# Editing an antibody Fv against an Asp23/Gls24 family protein

The target is an Asp23/Gls24 family envelope stress response protein from Lachnospiraceae.

Target sequence: MNTNEAKNIGEIYIADEVVSAVAGLAALEVEGVKAVAGKPSENFNSKHAYKKVKVQVVGAFVYVDMSVDIKYGYSIPKVTRQIQEKVITALQNMIGLTCKEVNVRVVVAPDVV

Starting Fv, with each chain numbered sequentially: VH: QVQLKQSDAELVKPGASVKISCKASGYTSTLIDIHWVKQKPEQGLDWIGYIYIEFGPQKYNEKFKDKVTLTADKSSSTASMHLNSLTSEDSAVYFCKRIERNGSYWGQGTTLTVSS VL: DILMTQSHKFMSTSVGDRVSITCKASQDIRNNLAWYQQKPGRSPKVLIYSASKRHTGVPDRFTGSGSGTDFTLTISNVQSEDLTDYFCQQLYKLPFTFGVGTKLELK

Modelled complex:
């Protein structure tokens, strides 16, 4: 709200929270993904964990960092690749952002091993 | 060092199709988006679209979506632009480029001449 | 689409002078603007990124300024090799649009 001229341009700015949520939901759509969060230390069982995916938006570009828990019996390299593809596609189609990085850290929680 | 090397100049007839290629090297990242730009003499530059080499997702400027098809080949690290139904309006220099936070890296350009 | 306007297609100057080339965006692009130099028959070369940051190896006489909608490339102590074409490009929103360019000529 700090400048009236920014509002007069008519441009709508997408909040980072929306970008994070879109990326996190896209990752959750991949078969084999049990949970998504921003950091390995987060409570993956929280209903808001996927919204905490880390994003940095620079103009039309976005850098994404996430942590994921993968279901037993799934190939980590294959699921990770599918996550990247889903996130890239979702951010491009829904928000119009071009991903420069989609970093996926796989976390093995003790109670799921 | 990041490098983009484009295919040689093309002379083609109206109505034909052509493929212009761009080989990317010197990258450490696997997520490589290659952008394409058209430059006509005295008409400036137009951004055409981009494609990811490894994953194949692509985005087009609306004004080129019926003229251009972008493809990529991961094994050769090559992006290609296919232009169909060529007319004299397609005669231009076409550049591939990589856009980074600290600037952009351009290929050397490929001159396309459409003439009978 | 965001329109990028360079109001002067041609500008005349002399070696040793200071010249300013302008670029105006049709909407707020914050600092997401690049300046390019292009010599005849060559590909464009980045001079400035993020509106004001000089790319590696670019001489100190090239300075970028501005934000939002109004941007300026200033060349101090113009050299003979600087008498060529300059383009701006916005990198804020697809499609990434360019200014039409400004040719810097000898007065």
């Amino acid at each position: 709200m700090n400048t009236n001229e920014a509002k007069n341009i008519g441009e709508i700015y997408i909040a980072d929270e929306v970008v994070s949520a879109v990326a996190g939901l896209a990752a959750l759509e991949v078969e084999g993904v049990k949970a998504v969060a921003g950091k390995p230390s987060e409570n993956f069982n929280s209903k808001h964990a996927y919204k905490k995916v880390k994003v940095q938006v620079v103009g039309a570009f976005v850098y994404v960092d996430m942590s994921v828990d993968i279901k037993y019996g799934y190939s980590i390299p294959k699921v990770t690749r599918q996550i990247q593809e889903k996130v890239i596609t979702a951010l491009q189609n829904m928000i119009g952002l071009t991903c420069k990085e989609v970093n996926v850290r796989v976390v093995v929680a003790p109670d799921v091993v | 060092q990041v490098q983009l090397k484009q295919s040689d100049a093309e002379l083609v007839k109206p109505g034909a199709s052509v493929k212009i290629s761009c080989k990317a090297s010197g990258y450490t990242s696997t997520l490589i988006d290659i952008h394409w730009v058209k430059q006509k003499p005295e008409q400036g530059l137009d951004w055409i679209g981009y494609i990811y080499i490894e994953f194949g997702p692509q985005k087009y400027n609306e004004k080129f979506k019926d003229k251009v098809t972008l493809t990529a080949d991961k094994s050769s690290s090559t992006a290609s632009m296919h232009l169909n139904s060529l007319t004299s309006e397609d005669s231009a220099v076409y550049f591939c480029k990589r856009i980074e936070r600290n600037g952009s890296y351009w290929g050397q350009g490929t001159t396309l001449t459409v003439s009978s | 689409d965001i329109l990028m306007t360079q109001s002067h297609k041609f500008m005349s100057t002399s070696v040793g002078d200071r010249v300013s080339i302008t670029c105006k965006a049709s909407q707020d692009i914050r600092n997401n603007l690049a300046w390019y130099q292009q010599k005849p028959g060559r590909s464009p070369k980045v001079l400035i990124y993020s509106a004001s940051k000089r790319h590696t190896g670019v001489p100190d006489r090239f300075t970028g300024s501005g934000s939002g909608t109004d941007f300026t490339l200033t060349i101090s102590n113009v050299q003979s090799e600087d008498l060529t074409d300059y383009f701006c490009q916005q990198l804020y929103k697809l499609p990434f649009t360019f200014g039409v360019g400004t040719k810097l000529e000898l007065k």

All structures and binding effects here come from computation rather than experiment.

## VH Leu31Val

Problem: VH Leu31, in CDR-H1, lies against target Ile88, Cys99, Lys100 and Glu101. What happens when it shrinks to valine?

Solution: Predicted affinity increases, and this mutant becomes the parent. Valine keeps only the Ile88 contact. VH Thr30 gains a hydrogen bond to target Gln84, while VH Glu54 loses its salt bridge to target Arg81 and VL Asn32 its bond to target Gly59. A smaller residue may let the loop settle, but the contacts alone do not explain the gain.

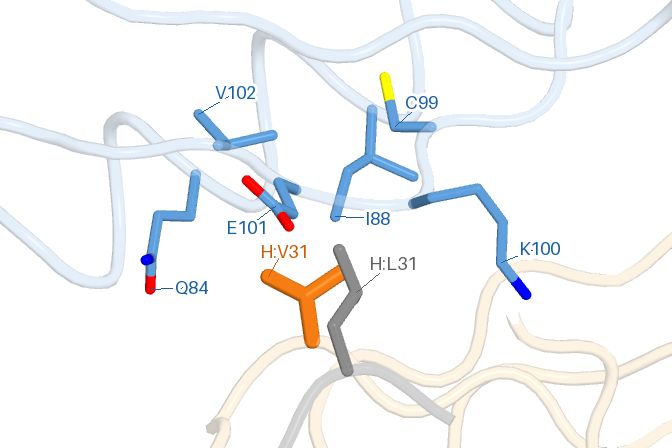
VH Leu31Val, old side chain in gray and new in orange, with target residues including Ile88, Cys99 and Lys100 in blue. In every panel, a dashed line is a polar contact in that particular model; the discussion ignores those that don't recur across predictions.

## VH Tyr50Leu

Problem: VH Tyr50, in CDR-H2, hydrogen-bonds to target Gln92 and Thr98 and rests against the latter. Can leucine stand in?

Solution: Predicted binding is weaker, so the parent stays. Leucine only grazes those two residues. It lacks tyrosine's reach and hydroxyl, which probably both matter at this polar spot.

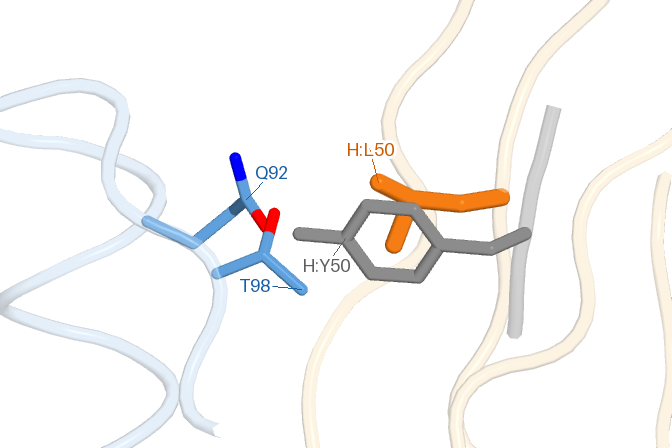
VH Tyr50Leu with target Gln92 and Thr98.

## VH Glu54Tyr and VL Asn32Tyr

Problem: VH Glu54, in CDR-H2, now has no stable contact, and VL Asn32, in CDR-L1, just brushes target Val58 and Gly59. What do two tyrosines do?

Solution: The pair comes out ahead in the prediction, and both edits are carried forward. VL Tyr32 lies against target Val58 and Gly59, while VH Tyr54 only skims target Glu85. The VH Gly56 backbone also gains a hydrogen bond to that glutamate. Broad rings plausibly cover more surface, though neither edit can claim the credit alone.

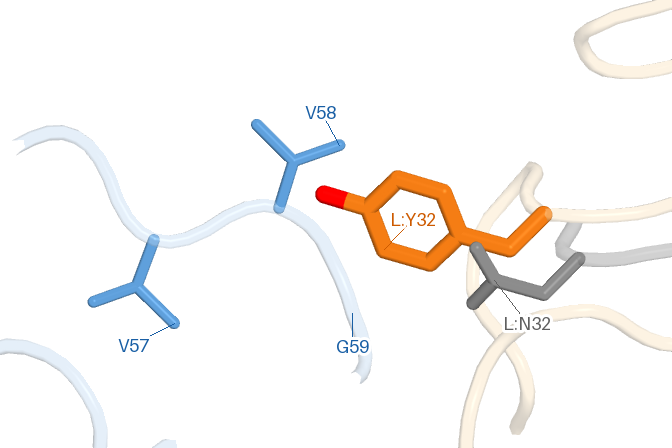
VL Asn32Tyr with target Val57, Val58 and Gly59.

## VH Tyr54Arg

Problem: VH Tyr54 makes only slight contact with target Glu85. How does arginine fare here?

Solution: Predicted affinity decreases sharply, and tyrosine stays. Arginine finds no lasting partner, and the bond from VH Gly56 to target Glu85 disappears. The original glutamate once paired with target Arg81, so a positive charge here may be repelled.

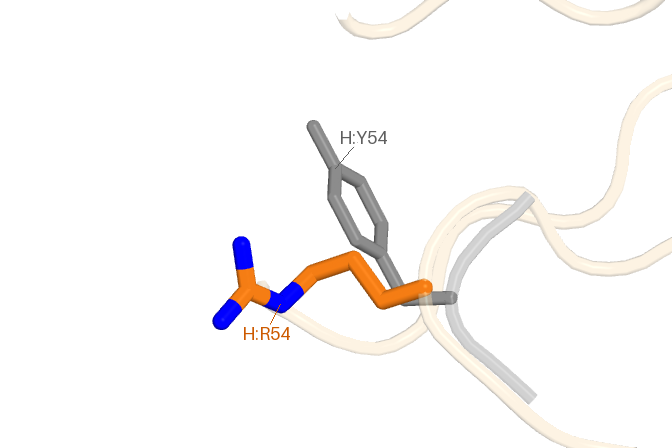
VH Tyr54Arg, with no target residue near enough to draw.

## VH Phe55Leu and VL Lys93Glu

Problem: VH Phe55, in CDR-H2, covers Arg81, Gln84, Glu85 and Ile88 on a target helix. VL Lys93, in CDR-L3, grazes target Ala60. What follows from leucine and glutamate, respectively?

Solution: Predicted binding is about the same, and neither edit is kept. Leucine retains only target Arg81 and Glu85, and glutamate remains as peripheral as lysine. VL Leu91 regains a backbone bond to target Ala60. Both edits may be tolerated, or their effects may cancel.

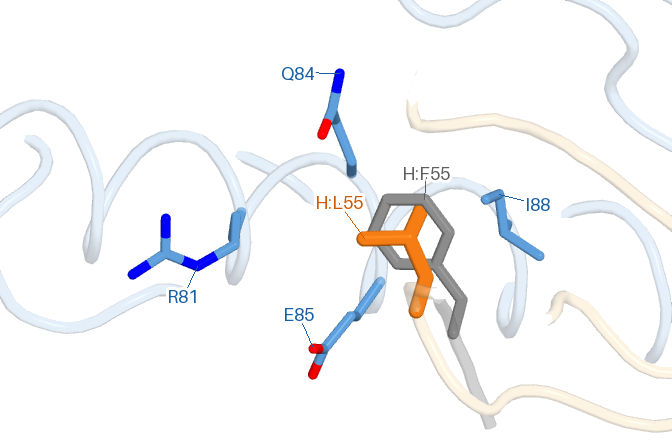
VH Phe55Leu with target Arg81, Gln84, Glu85 and Ile88.

## VH Gln58Thr and VL Leu91Asp

Problem: VH Gln58, in CDR-H2, bonds to target Gln92 through its backbone. VL Leu91, in CDR-L3, lightly touches target Gly59 and Ala60. What if they become threonine and aspartate?

Solution: The combination is computed to be unfavorable and is dropped. Both positions keep their contacts, but VH Pro57 leaves target Ile88 and Thr89, and VH Gly56 loses its bond to target Glu85. Aspartate may be costly to shield from water without a partner, although this mutant cannot separate the edits.

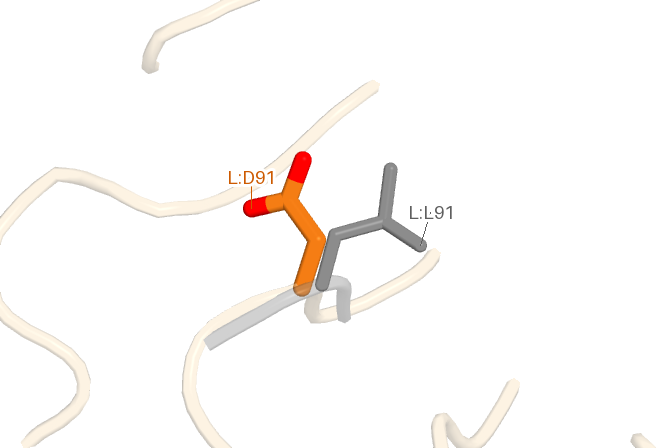
VL Leu91Asp, with no target residue within drawing distance.

## VH Pro57Ile

Problem: VH Pro57, in CDR-H2, sits against target Ile88 and Thr89. What does trading its rigid ring for isoleucine do?

Solution: The modelled interaction gets stronger, giving a new parent. Isoleucine contacts target Glu85 and Ile88, VH Lys59 meets target Gln92, and VH Thr30 bonds to target Gln84 again. A branched hydrophobic group and a freer backbone probably fit the loop to the helix better.

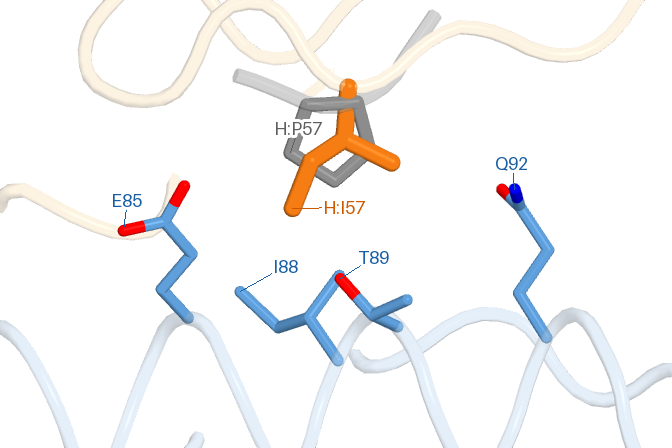
VH Pro57Ile with target Glu85, Ile88, Thr89 and Gln92.

## VH Ile99Ser

Problem: VH Ile99, in CDR-H3, touches target Phe61, and its backbone hydrogen-bonds to target Lys100. What changes with a small, polar serine?

Solution: Predicted affinity hardly moves, and isoleucine is retained. Serine preserves both interactions, and VH His35 now also meets target Phe61. The backbone bond seems to matter more here than hydrophobic bulk.

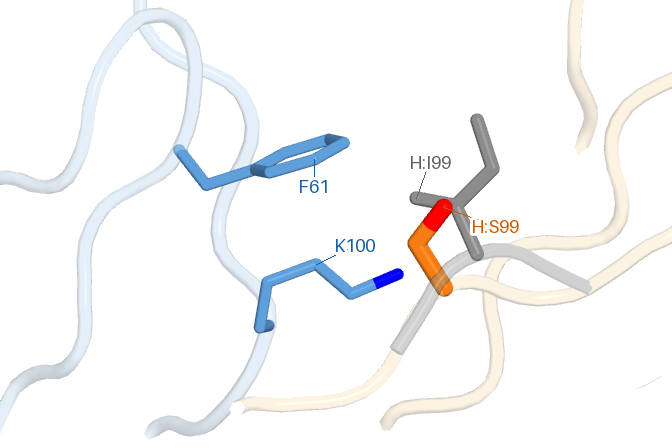
VH Ile99Ser with target Phe61 and Lys100.

## VH Phe55Ile

Problem: In this parent, VH Phe55 spans target Gln84, Glu85 and Ile88. How does isoleucine compare?

Solution: It comes out behind in the prediction, so phenylalanine remains. Isoleucine reaches only target Glu85, and VH Thr30 loses its bond to target Gln84. The earlier leucine mutant held level, with a second edit and another parent, so the trouble may be isoleucine's branching near the backbone as much as the missing ring.

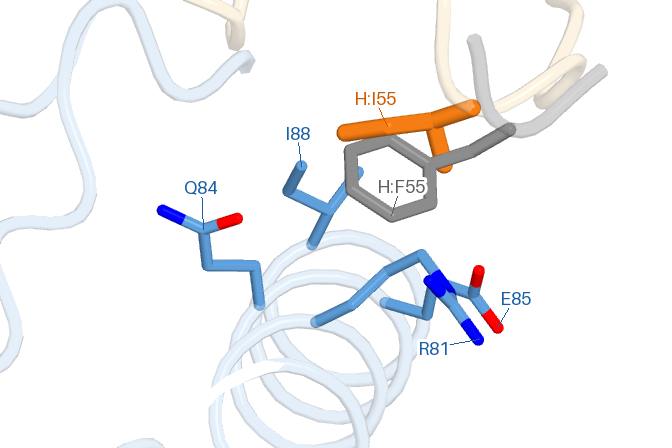
VH Phe55Ile with target Arg81, Gln84, Glu85 and Ile88.

## VH Tyr52Asn and VL Tyr32Gly

Problem: VH Tyr52, in CDR-H2, leans on target Ile88 and hydrogen-bonds to the backbone of target Cys99. VL Tyr32 covers target Glu5, Val58 and Gly59, and hydrogen-bonds to that glutamate. What happens with asparagine and glycine, respectively?

Solution: Predicted binding is much weaker, and the parent stands. The model cannot place this Fv with confidence, so no new contacts can be read. Removing both rings presumably costs too much contact surface, in unknown shares.

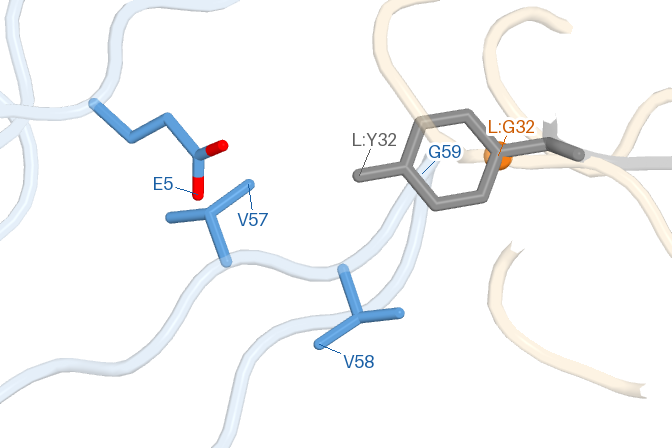
VL Tyr32Gly with target Glu5, Val57, Val58 and Gly59.

## VH Tyr52Ile and VL Tyr32Gln

Problem: The same tyrosines meet target Ile88 and Cys99 from VH, and target Glu5, Val58 and Gly59 from VL. Can isoleucine in VH and glutamine in VL do their jobs?

Solution: The modelled interaction gets far weaker, and both tyrosines stay. VH Ile52 scarcely reaches target Ile88 and cannot make the Cys99 bond. VL Gln32 still contacts target Val58 and Gly59, even bonding to the glycine backbone, but loses target Glu5. At least one position appears to need tyrosine's combination of ring and hydroxyl.

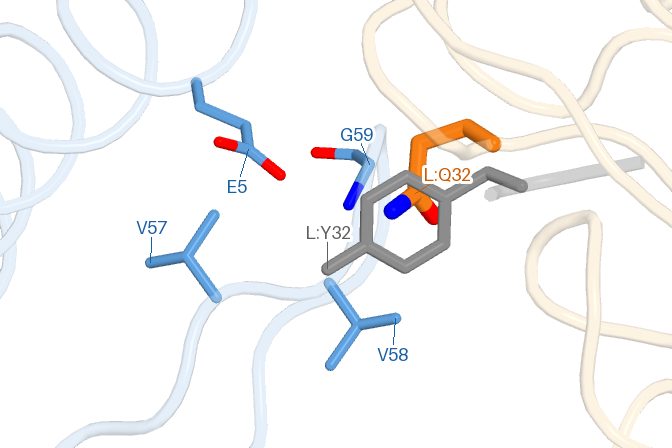
VL Tyr32Gln with target Glu5, Val57, Val58 and Gly59.

## VH Thr30Ser

Problem: VH Thr30, in CDR-H1, hydrogen-bonds to target Gln84. What does removing its methyl group do?

Solution: The prediction is essentially unchanged, and threonine is kept. Serine makes only a glancing contact with target Gln84. That hydrogen bond comes and goes among the mutants and probably contributes little.

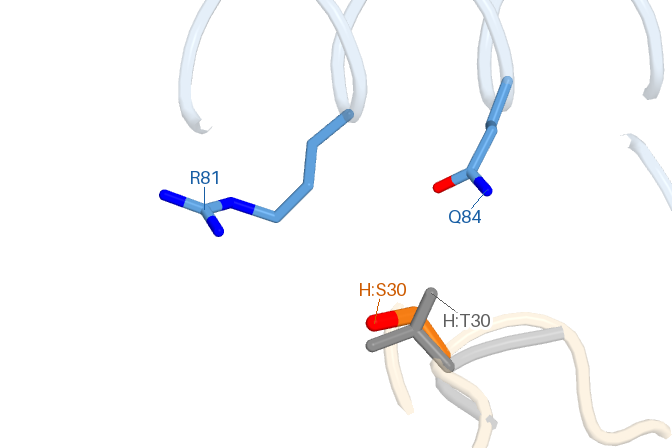
VH Thr30Ser with target Arg81 and Gln84.

## VH Asp33Glu and VH Ile99Leu

Problem: VH Asp33, in CDR-H1, lies against target Lys100 in a salt bridge. VH Ile99 bonds to the same lysine through its backbone and touches target Phe61. What comes of two conservative edits, to glutamate and leucine?

Solution: They are computed to be strongly unfavorable, and neither is adopted. Both residues keep their interactions and only the bond from VH Gln58 to target Gln92 is lost, so the contacts explain little. Since VH position 99 tolerates serine, the longer glutamate may be straining the fit, but leucine's shape could also be responsible.

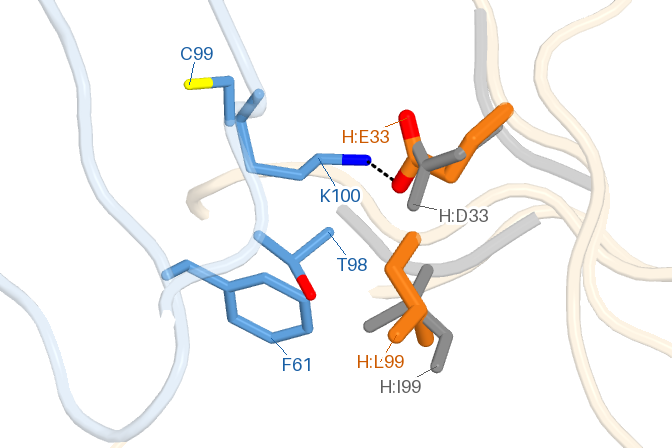
VH Asp33Glu and Ile99Leu with target Phe61, Thr98, Cys99 and Lys100.

## VH Gln58Thr

Problem: The backbone of VH Gln58 bonds to target Gln92. What does threonine do on its own?

Solution: Predicted affinity holds about level, and the parent is unchanged. The bond survives, as suits a backbone interaction. This points to VL Leu91Asp as the likelier cause of the earlier paired loss, though that parent was different.

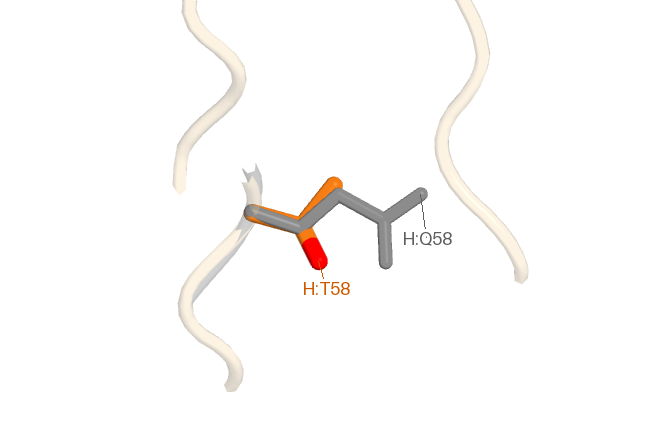
VH Gln58Thr, with no target residue close enough to show.

## VL Leu91His

Problem: VL Leu91 now makes a backbone-to-backbone hydrogen bond with target Ala60. How does histidine fare?

Solution: It comes out roughly even in the prediction, so leucine stays. The backbone bond persists, and a new salt bridge between VH Arg101 and target Glu101 brings no clear gain. This position seems to accept a bulky, largely uncharged residue more readily than aspartate.

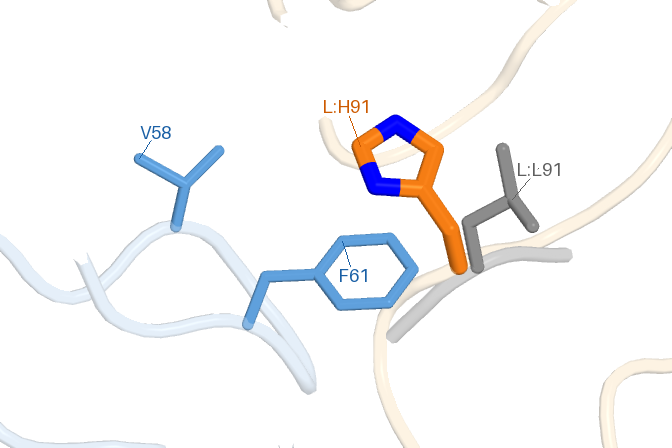
VL Leu91His with target Val58 and Phe61.

## What the target wants from a binder

The best design carries VH Leu31Val, Glu54Tyr and Pro57Ile with VL Asn32Tyr. Its predicted binding is far stronger than that of the starting Fv, and its interface is modelled with confidence.

Final Fv: VH: QVQLKQSDAELVKPGASVKISCKASGYTSTVIDIHWVKQKPEQGLDWIGYIYIYFGIQKYNEKFKDKVTLTADKSSSTASMHLNSLTSEDSAVYFCKRIERNGSYWGQGTTLTVSS VL: DILMTQSHKFMSTSVGDRVSITCKASQDIRNYLAWYQQKPGRSPKVLIYSASKRHTGVPDRFTGSGSGTDFTLTISNVQSEDLTDYFCQQLYKLPFTFGVGTKLELK

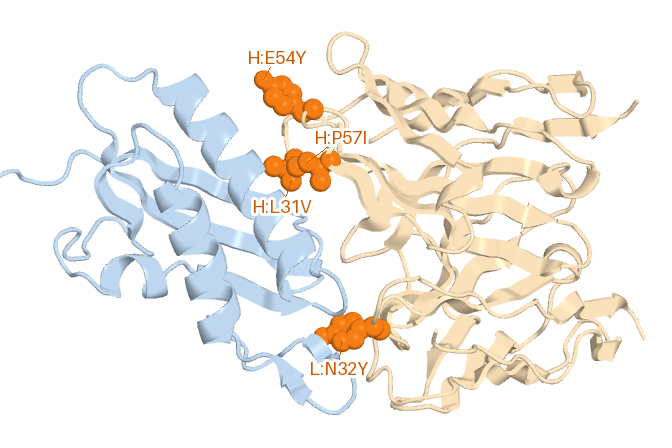
The whole final complex, target in pale blue and Fv in pale orange, with side chains that differ from the start as orange spheres.

Along the target helix from Arg81 to Ile88, the predictions favor hydrophobic and aromatic cover: VH Val31, Tyr52, Tyr54, Phe55 and Ile57. They also favor tyrosines that combine packing with hydrogen bonding, with VH Tyr50 at target Gln92 and Thr98, VH Tyr52 at target Cys99, and VL Tyr32 at target Glu5, Val58 and Gly59. The evidence for the last two comes from paired edits, as does the case for keeping the short acid VH Asp33 against target Lys100.

Where the backbone makes the bond, at VH 58, VH 99 and VL 91, some side-chain changes are tolerated. The predictions argue against arginine at VH 54, leucine at VH 50 and isoleucine at VH 55, against replacing VH Tyr52 and VL Tyr32 together, against combining VH Glu33 with Leu99, and, less certainly, against aspartate at VL 91.